# Antibody Fv design against an Acinetobacter phosphohistidine phosphatase

The target was a phosphohistidine phosphatase from Acinetobacter, possibly a single domain of it. The site spanned strands, adjoining loops and a helical stretch near the C-terminus. All structures and binding effects described here were inferred by computation, and none was measured.

Target sequence: MPNKKRLSVGDPVVYQNDLYPAYHNIGVVTEVSTNTLQVLWDKEQQPRIERLDRVRKAKANEVQAQCRIL

Starting Fv: VH: QVQLVQSGAEVKKPGASVKVSCKASGYTSNKYIMNWVRQATGQGLEWMGGMIVIIGFTGYAQKFQGRVTMTTNTAISTAYMELSSLRSEDTAVYYCVRRPLFLSDRSGGGYSEPWGQGTLVTVSS VL: QSVLTQPPSASGTPGQRVTISCSGSSSNSAGFGVSWYQQLPGTAPKLLIYSNNKRASGVPDRFSGSKSGTSASLAIGGLQSEDEADYYCAAPYNDSLISRVFGGGTRLTVL

Structure prediction before any mutation:
Amino acid sequence: MPNKKRLSVGDPVVYQNDLYPAYHNIGVVTEVSTNTLQVLWDKEQQPRIERLDRVRKAKANEVQAQCRIL
Amino acid sequence: QVQLVQSGAEVKKPGASVKVSCKASGYTSNKYIMNWVRQATGQGLEWMGGMIVIIGFTGYAQKFQGRVTMTTNTAISTAYMELSSLRSEDTAVYYCVRRPLFLSDRSGGGYSEPWGQGTLVTVSS
Amino acid sequence: QSVLTQPPSASGTPGQRVTISCSGSSSNSAGFGVSWYQQLPGTAPKLLIYSNNKRASGVPDRFSGSKSGTSASLAIGGLQSEDEADYYCAAPYNDSLISRVFGGGTRLTVL
């Protein structure tokens, strides 16, 4: 099974589509741990700890727009 | 306003390496990407690579992969680009360019992408 | 090399409106996140437009950007002699926050 290869430091991320329906900011992964990662979200000052299952890698059009696109 | 001041012109022989520095002043945030762009005489702009400075993550253009290294010394607000195995076609002006990490990141009041003054690197035998 | 295509030259007379096109491929769509840069002779480039149509700080409103599909356009209204310069479009490449690609550049002559 692939293990921990889905998200890495430097990856652009957004929240999973079914979470936080009004929050569309893009973020960047700053640190990866066993079951969590840290993300610096656009418009925020410090990274936040996020569960791996709450975020996904941003798609090309989301990176270009710098916004989650549902 | 952010200012980027680059090191002076260099003359190199083929096969040598060059390390260009880019010192920033007038900013208060590490939320930026430092880019390096070069331009041969009479030619267009060519993106070489960049670094997300707060995490040291780099991405290089495929053409330069294996020959270019981008680093920073955050204590003195200075970025470096080193290009190895120089050839005559590497003769160009090399620019550093600071781009906000996110569109909402601002250094003054409006959005800007300051450029260094350029560093001429001449590769000749 | 560049995957963004610009005409190599453009011209106009003072007071006219000039447009410069920038066409991308589907993999680096010129429709999102396009920037435009001005390079005056002997100087470093300067940002004019970001996010397709937003003016950078200090840029006069006679400079405007637009997009349609995989194409973007820079318009310069009320053309002035100091607008004689090289103009480059740029866009993000694929799904990377870092990677960029430049167009080949357009040399604008003011007649």

Numbering runs sequentially along each chain. Binder residues are labelled heavy-chain or light-chain, and unlabelled residues belong to the target.

At the start, CDR-H2 lay against Val9, Gly10 and Thr30, and CDR-H3 reached Ile26 to Val28, Trp41 to Lys43, and Gln66. The light chain met Pro12, Val28, Lys57, Ala60 and Gln64. Each round modified the baseline, meaning the best design up to that point.

## Round 1: light-chain Asp95→Phe

The light-chain Asp95→Phe variant was predicted to bind more weakly than the baseline. The aspartate, in CDR-L3, had formed a salt bridge with Lys57 and rested against Ala60. Phenylalanine kept the Ala60 contact but could not pair with the lysine, the probable cost. Light-chain Pro92 also came away from Gln64.

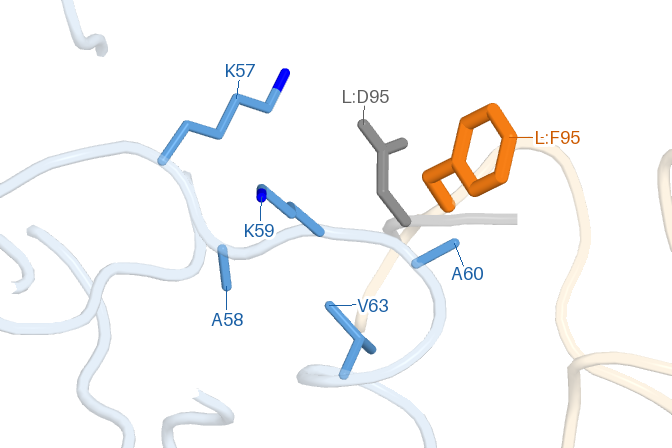
Light-chain Asp95→Phe near Lys57 and Ala60, with the old side chain gray, the new one orange and target residues blue. Dashes in these pictures mark polar contacts in a single prediction; the discussion ignores those that don't recur across predictions.

## Round 2: heavy-chain Phe102→Ile; light-chain Asn28→Asp, Asp95→Phe

In the computational screen, heavy-chain Phe102→Ile with light-chain Asn28→Asp and Asp95→Phe weakened binding greatly. The variant could not be placed reliably on the target. Heavy-chain Phe102 had covered Ile26, Gly27, Val28, Trp41 and Asp42, while light-chain Asn28 only grazed Gln64. Losing that broad ring may have compounded the missing salt bridge.

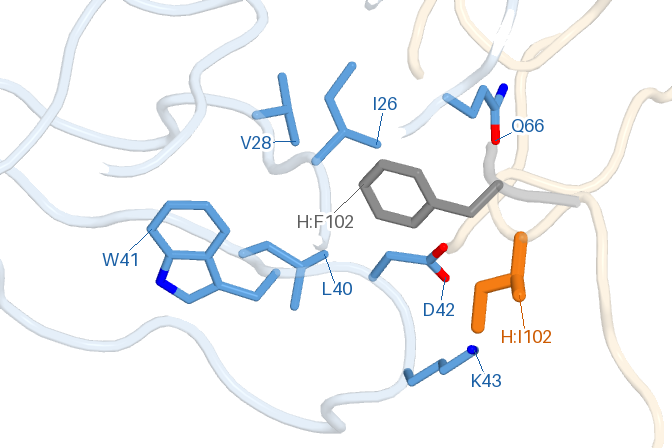
Heavy-chain Phe102→Ile, laid onto the earlier pose, near Ile26, Val28, Trp41 and Asp42.

## Round 3: heavy-chain Lys31→Arg; light-chain Ser96→Val, Leu97→Asp

Heavy-chain Lys31→Arg with light-chain Ser96→Val and Leu97→Asp likely made a far looser binder, and no dependable pose emerged. The lysine had hydrogen-bonded to the Glu44 backbone, the serine had brushed Val63, and the leucine had lain against Pro12 and Val28. A carboxylate on that nonpolar patch was a plausible, though unisolated, cause.

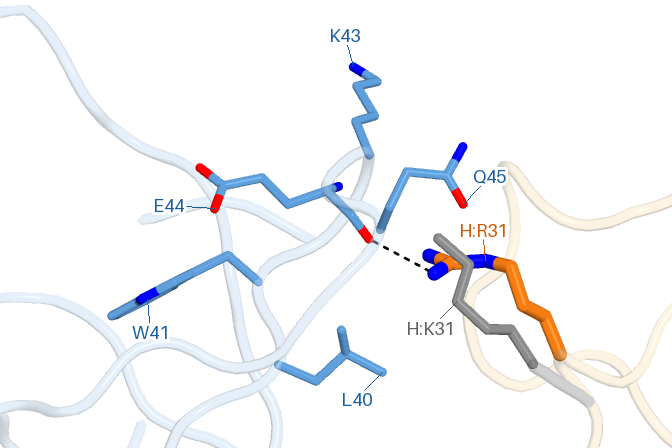
Heavy-chain Lys31→Arg near Leu40, Lys43 and Glu44.

## Round 4: light-chain Pro92→Gly

The light-chain Pro92→Gly substitution increased the computed affinity and entered the baseline. Proline had pressed against Gln64, which glycine hardly reached, but light-chain Leu97 gained contact with Val63. Removing the rigid ring may have let CDR-L3 settle better against the helix.

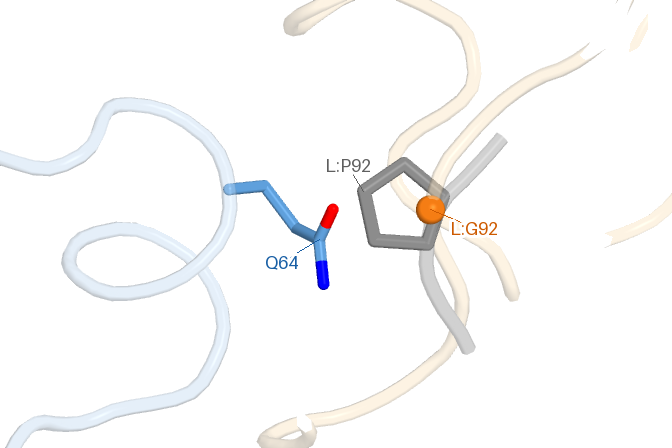
Light-chain Pro92→Gly beside Gln64.

## Round 5: heavy-chain Leu103→Pro; light-chain Asp95→Gly, Leu97→Ile

Against the new baseline, heavy-chain Leu103→Pro with light-chain Asp95→Gly and Leu97→Ile gave much weaker predicted binding. Proline, which has no backbone NH, still touched Gln66 but lost the backbone hydrogen bond to it. Glycine gave up the Lys57 salt bridge, and isoleucine traded Pro12 and Val63 for Gly10 while keeping Val28. The whole pose shifted, perhaps because polar anchors on both chains were gone.

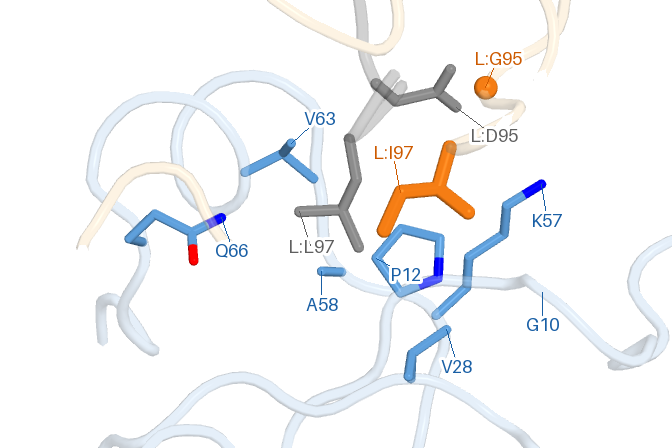
Light-chain Leu97→Ile and Asp95→Gly near Pro12, Val28, Lys57 and Val63.

## Round 6: heavy-chain Ile52→Glu, Ile55→Val, Phe57→Met

Heavy-chain Ile52→Glu, Ile55→Val and Phe57→Met were together predicted to weaken binding sharply, leaving the binding mode uncertain. In CDR-H2, heavy-chain Ile55 and Phe57 had covered Val9, Gly10 and Thr30, with heavy-chain Ile52 skimming Gly10 and Val28. The glutamate may have been costly to bury against this uncharged surface.

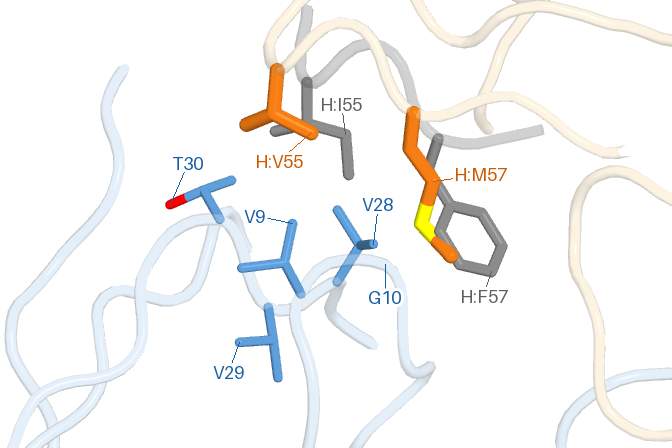
Heavy-chain Phe57→Met and Ile55→Val near Val9, Gly10 and Thr30.

## Round 7: heavy-chain Lys31→Phe, Phe102→Ser; light-chain Phe32→Trp

Heavy-chain Lys31→Phe and Phe102→Ser with light-chain Phe32→Trp likely loosened binding severely. No trustworthy complex was obtained. Serine was probably too small to replace the ring over Ile26 and Trp41. However, the lysine's contacts with Leu40 and Glu44 were also at stake, as was the fit of light-chain Phe32 against Gln64.

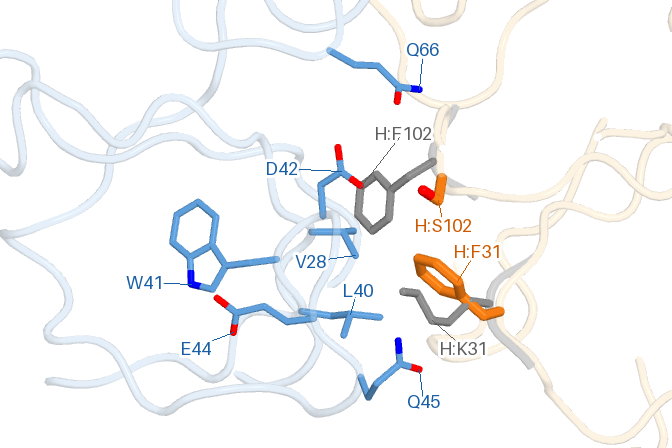
Heavy-chain Phe102→Ser and Lys31→Phe, laid onto the earlier pose, near Leu40, Trp41, Asp42 and Glu44.

## Round 8: heavy-chain Ile55→Leu

The heavy-chain Ile55→Leu substitution decreased the modelled affinity. Both isomers lay against Val9 and Thr30, so the local contacts did not explain the result. Elsewhere, light-chain Leu97 lost Val63, hinting at a small adjustment across the interface.

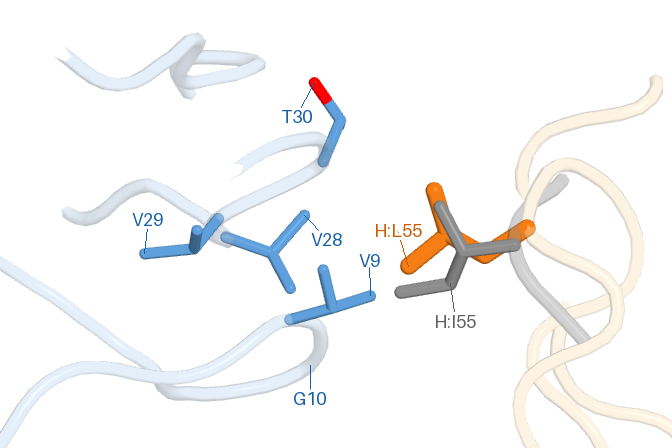
Heavy-chain Ile55→Leu near Val9 and Thr30.

## Round 9: heavy-chain Leu103→Ala; light-chain Ser29→Leu, Gly92→Asn

The variant with heavy-chain Leu103→Ala and light-chain Ser29→Leu and Gly92→Asn was predicted to bind far more weakly than the baseline. Alanine preserved the Gln66 contacts, and neither new light-chain residue engaged the target steadily. The losses lay elsewhere: light-chain Asp95 left Lys57, light-chain Phe32 left Gln64, and heavy-chain Ser104 left Lys43. A new hydrogen bond from light-chain Lys67 to Gln64 apparently did not compensate.

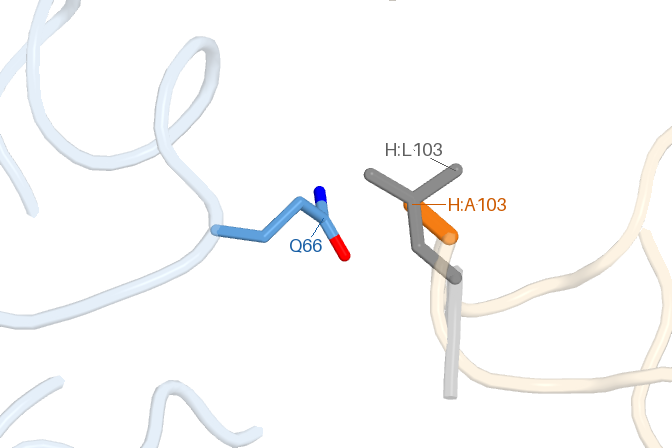
Heavy-chain Leu103→Ala beside Gln66.

## Round 10: heavy-chain Phe102→Ile; light-chain Phe32→Tyr, Asp95→Asn

In the screen, heavy-chain Phe102→Ile with light-chain Phe32→Tyr and Asp95→Asn was predicted to weaken binding greatly, and the Fv's position was unresolved. Tyrosine added a hydroxyl to the ring that had faced Gln64. As in round 2, the variant lacked both the aromatic ring by Trp41 and the charge opposite Lys57, so their effects could not be separated.

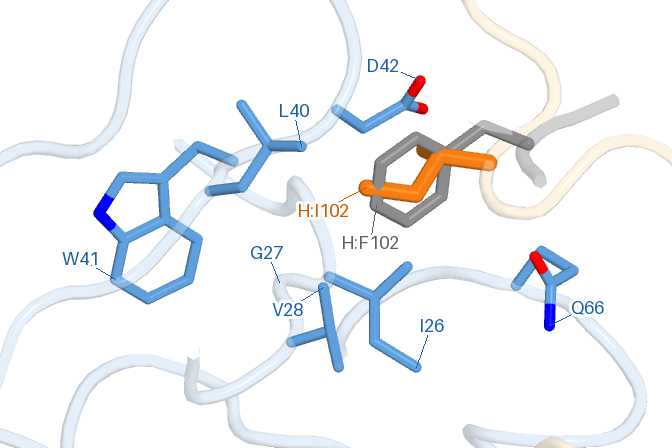
Heavy-chain Phe102→Ile near Ile26, Gly27, Trp41 and Asp42.

## Round 11: heavy-chain Phe57→Val, Leu103→Phe; light-chain Asn28→Gln

Heavy-chain Phe57→Val and Leu103→Phe with light-chain Asn28→Gln likely made a tighter binder, and all three were carried forward. Valine still covered Val9 and Gly10, so a ring seemed dispensable there. Phenylalanine kept the backbone hydrogen bond to Gln66 and may have offered it a broader surface. The longer glutamine just reached Ala60 and Gln64. No single substitution could be credited.

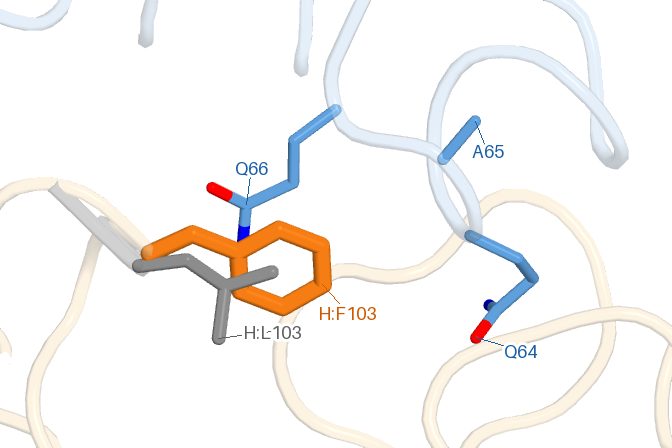
Heavy-chain Leu103→Phe near Gln64, Ala65 and Gln66.

## Round 12: heavy-chain Phe102→His; light-chain Gly92→Ala, Tyr93→Arg

Heavy-chain Phe102→His with light-chain Gly92→Ala and Tyr93→Arg lowered the computed affinity substantially. Histidine retained only Asp42, losing Ile26, Gly27, Leu40 and Trp41, which suggested that a smaller, polar ring suited this patch poorly. Alanine made a backbone hydrogen bond to Gln64, but light-chain Asn94 lost its own. Arginine gave up the tyrosine's faint contact with Gln64.

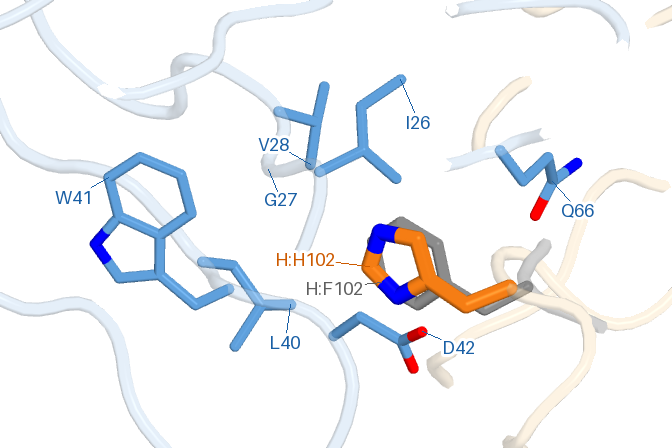
Heavy-chain Phe102→His near Ile26, Leu40, Trp41 and Asp42.

## Round 13: heavy-chain Phe103→Gln; light-chain Asp95→Ile, Ser96→Asn

Relative to the baseline, heavy-chain Phe103→Gln with light-chain Asp95→Ile and Ser96→Asn gave weaker predicted binding. Glutamine maintained the Gln66 contacts, and asparagine, like serine, stayed at the margin near Val63. Isoleucine rested on Ala60 without pairing with Lys57, echoing round 1 and offering the likeliest explanation.

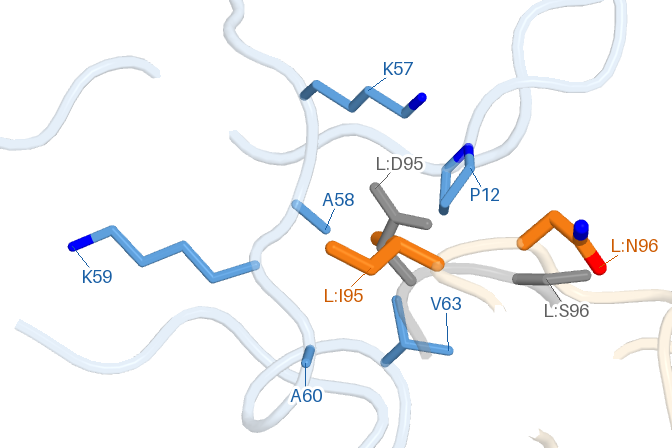
Light-chain Asp95→Ile and Ser96→Asn near Pro12, Lys57, Ala60 and Val63.

## Round 14: light-chain Gly92→Phe, Asp95→Phe, Leu97→Ser

Light-chain Gly92→Phe, Asp95→Phe and Leu97→Ser were predicted to weaken binding heavily. The pose shifted, with light-chain Phe95 lying against Pro12, Ile26 and Val63 instead of Lys57 and Ala60. Serine abandoned the leucine's nonpolar patch, and light-chain Phe92 found no stable partner. The added aromatic bulk seemingly could not replace the original charge pairing and fit.

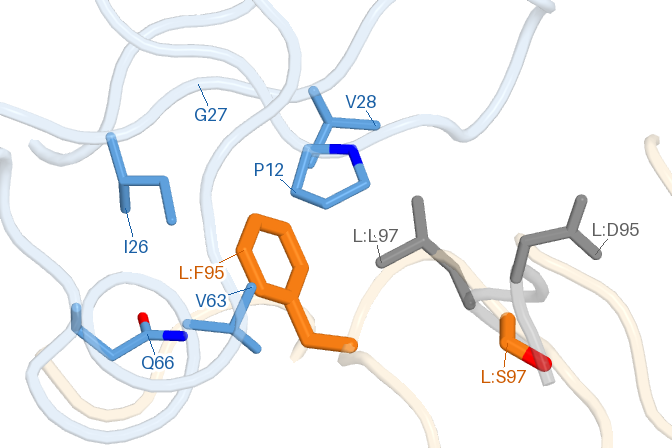
Light-chain Asp95→Phe and Leu97→Ser, with the old binder laid onto the new pose, near Pro12, Ile26, Val28 and Val63.

## Round 15: heavy-chain Ile54→Phe

Heavy-chain Ile54→Phe likely made the Fv a looser binder. Isoleucine had scarcely reached Leu40, whereas the ring lay against both Thr30 and Leu40. However, heavy-chain Lys31 lost its hydrogen bond to the Glu44 backbone and heavy-chain Val57 lost Gly10. In this background, those losses may have outweighed the local gain.

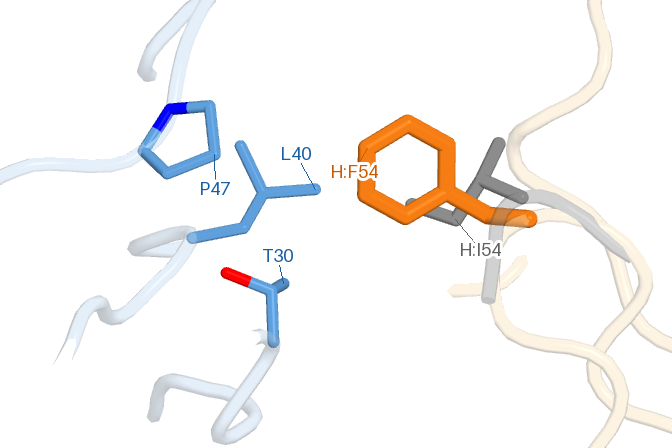
Heavy-chain Ile54→Phe near Thr30, Leu40 and Pro47.

## Round 16: heavy-chain Ile52→Lys

The heavy-chain Ile52→Lys substitution decreased the modelled affinity steeply. Lysine hydrogen-bonded to the backbone of Gly10, which isoleucine had only skimmed. Heavy-chain Leu101 and Phe102 gained Val28, but the latter lost Trp41, heavy-chain Val57 lost Gly10, and light-chain Phe32 lost Gln64. Taken with round 6, this suggested that either charge was unwelcome here.

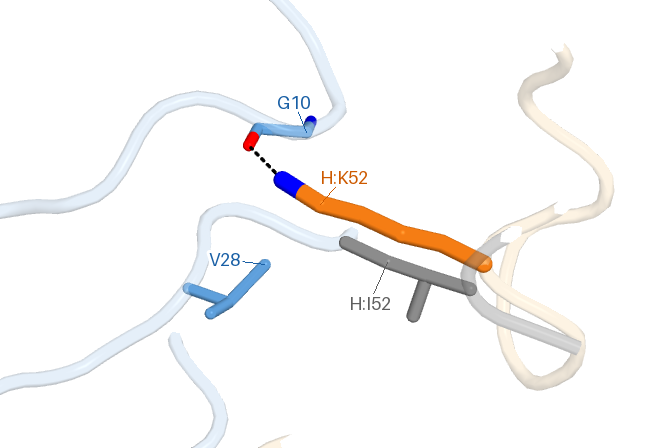
Heavy-chain Ile52→Lys near Gly10 and Val28.

## Round 17: heavy-chain Ile54→Phe, Ile55→Leu; light-chain Ser29→Gln

The variant with heavy-chain Ile54→Phe and Ile55→Leu and light-chain Ser29→Gln was predicted to bind more tightly, and became the baseline. Phenylalanine again reached Thr30 and Leu40, leucine kept Val9 and Thr30, and glutamine added a slight touch on Gln64. Each heavy-chain substitution had been unfavorable alone, though leucine was tried on an earlier baseline. The neighbors may have fitted better together, or the glutamine may have helped; the contacts did not settle which.

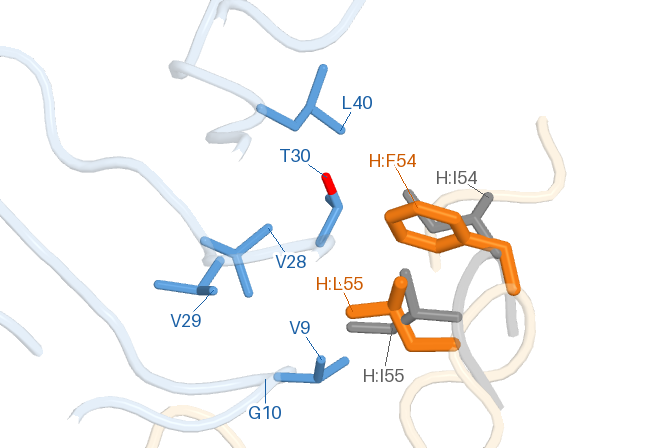
Heavy-chain Ile55→Leu and Ile54→Phe near Val9, Thr30 and Leu40.

## Round 18: heavy-chain Leu55→His; light-chain Gly92→Leu, Ser96→Gly

In the computational screen, heavy-chain Leu55→His with light-chain Gly92→Leu and Ser96→Gly weakened binding greatly. Histidine kept Val9 and Thr30, and the new glycine shed only a marginal Val63 contact. Light-chain Leu92 lost the backbone hydrogen bond to Gln64 that glycine made in this baseline, while light-chain Phe32 left Gln64 and heavy-chain Phe102 left Trp41. Added bulk in CDR-L3 may have unseated the loops.

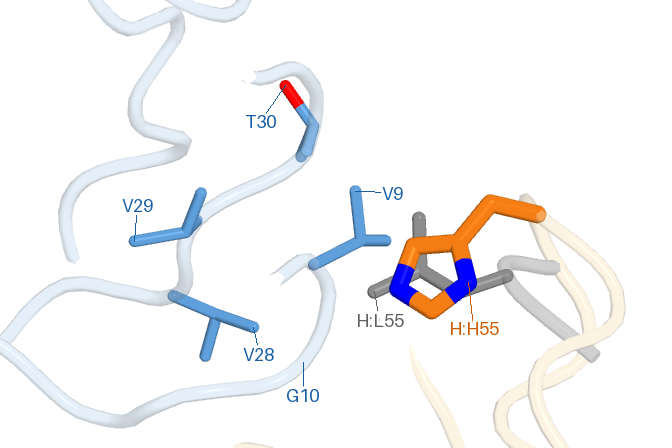
Heavy-chain Leu55→His near Val9, Gly10 and Thr30.

## The resulting design

The best design came from round 17. It was predicted to bind far better than the starting Fv, with a confidently modelled interface. It carried heavy-chain Ile54→Phe, Ile55→Leu, Phe57→Val and Leu103→Phe, and light-chain Asn28→Gln, Ser29→Gln and Pro92→Gly.

Its sequence: VH: QVQLVQSGAEVKKPGASVKVSCKASGYTSNKYIMNWVRQATGQGLEWMGGMIVFLGVTGYAQKFQGRVTMTTNTAISTAYMELSSLRSEDTAVYYCVRRPLFFSDRSGGGYSEPWGQGTLVTVSS VL: QSVLTQPPSASGTPGQRVTISCSGSSSQQAGFGVSWYQQLPGTAPKLLIYSNNKRASGVPDRFSGSKSGTSASLAIGGLQSEDEADYYCAAGYNDSLISRVFGGGTRLTVL

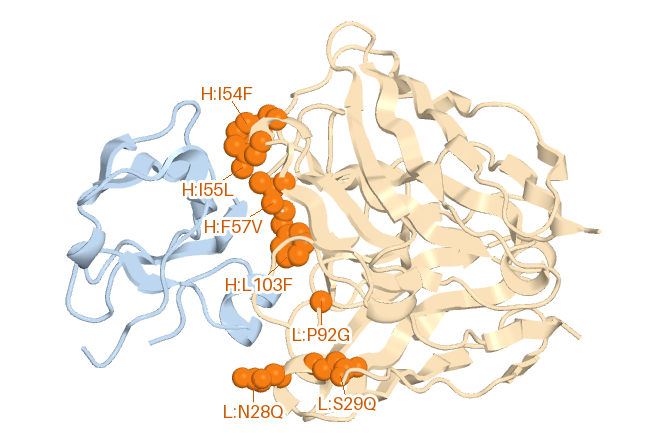
The whole final complex, with the target pale blue, the binder pale orange and side chains that differ from the start as orange spheres.

## What the target wants from a binder

On the heavy chain, the predictions favored a large nonpolar ring at position 102, over Ile26, Leu40, Trp41 and Asp42, although it was never replaced alone. Heavy-chain Phe103 and Ser104 flanked it, hydrogen-bonding to Gln66 and Asp42 respectively. The Gln66 bond used the binder's backbone and survived every residue tried except proline. Hydrophobic residues at heavy-chain 54, 55 and 57 suited Val9, Gly10, Thr30 and Leu40, but had to be judged in combination.

On the light chain, the predictions favored aspartate at 95 opposite Lys57, leucine at 97 against Pro12, Val28 and Val63, and glycine at 92. Light-chain Phe32 lay along the helix at Asn61 and Gln64 and was retained throughout the improved designs.

The predictions argued against removing the charge at light-chain 95 or adding one at heavy-chain 52. Less directly, they disfavored smaller or polar residues at heavy-chain 102, polar residues at light-chain 97 and bulk at light-chain 92. A new local contact was no assurance of better predicted binding when established contacts elsewhere were lost.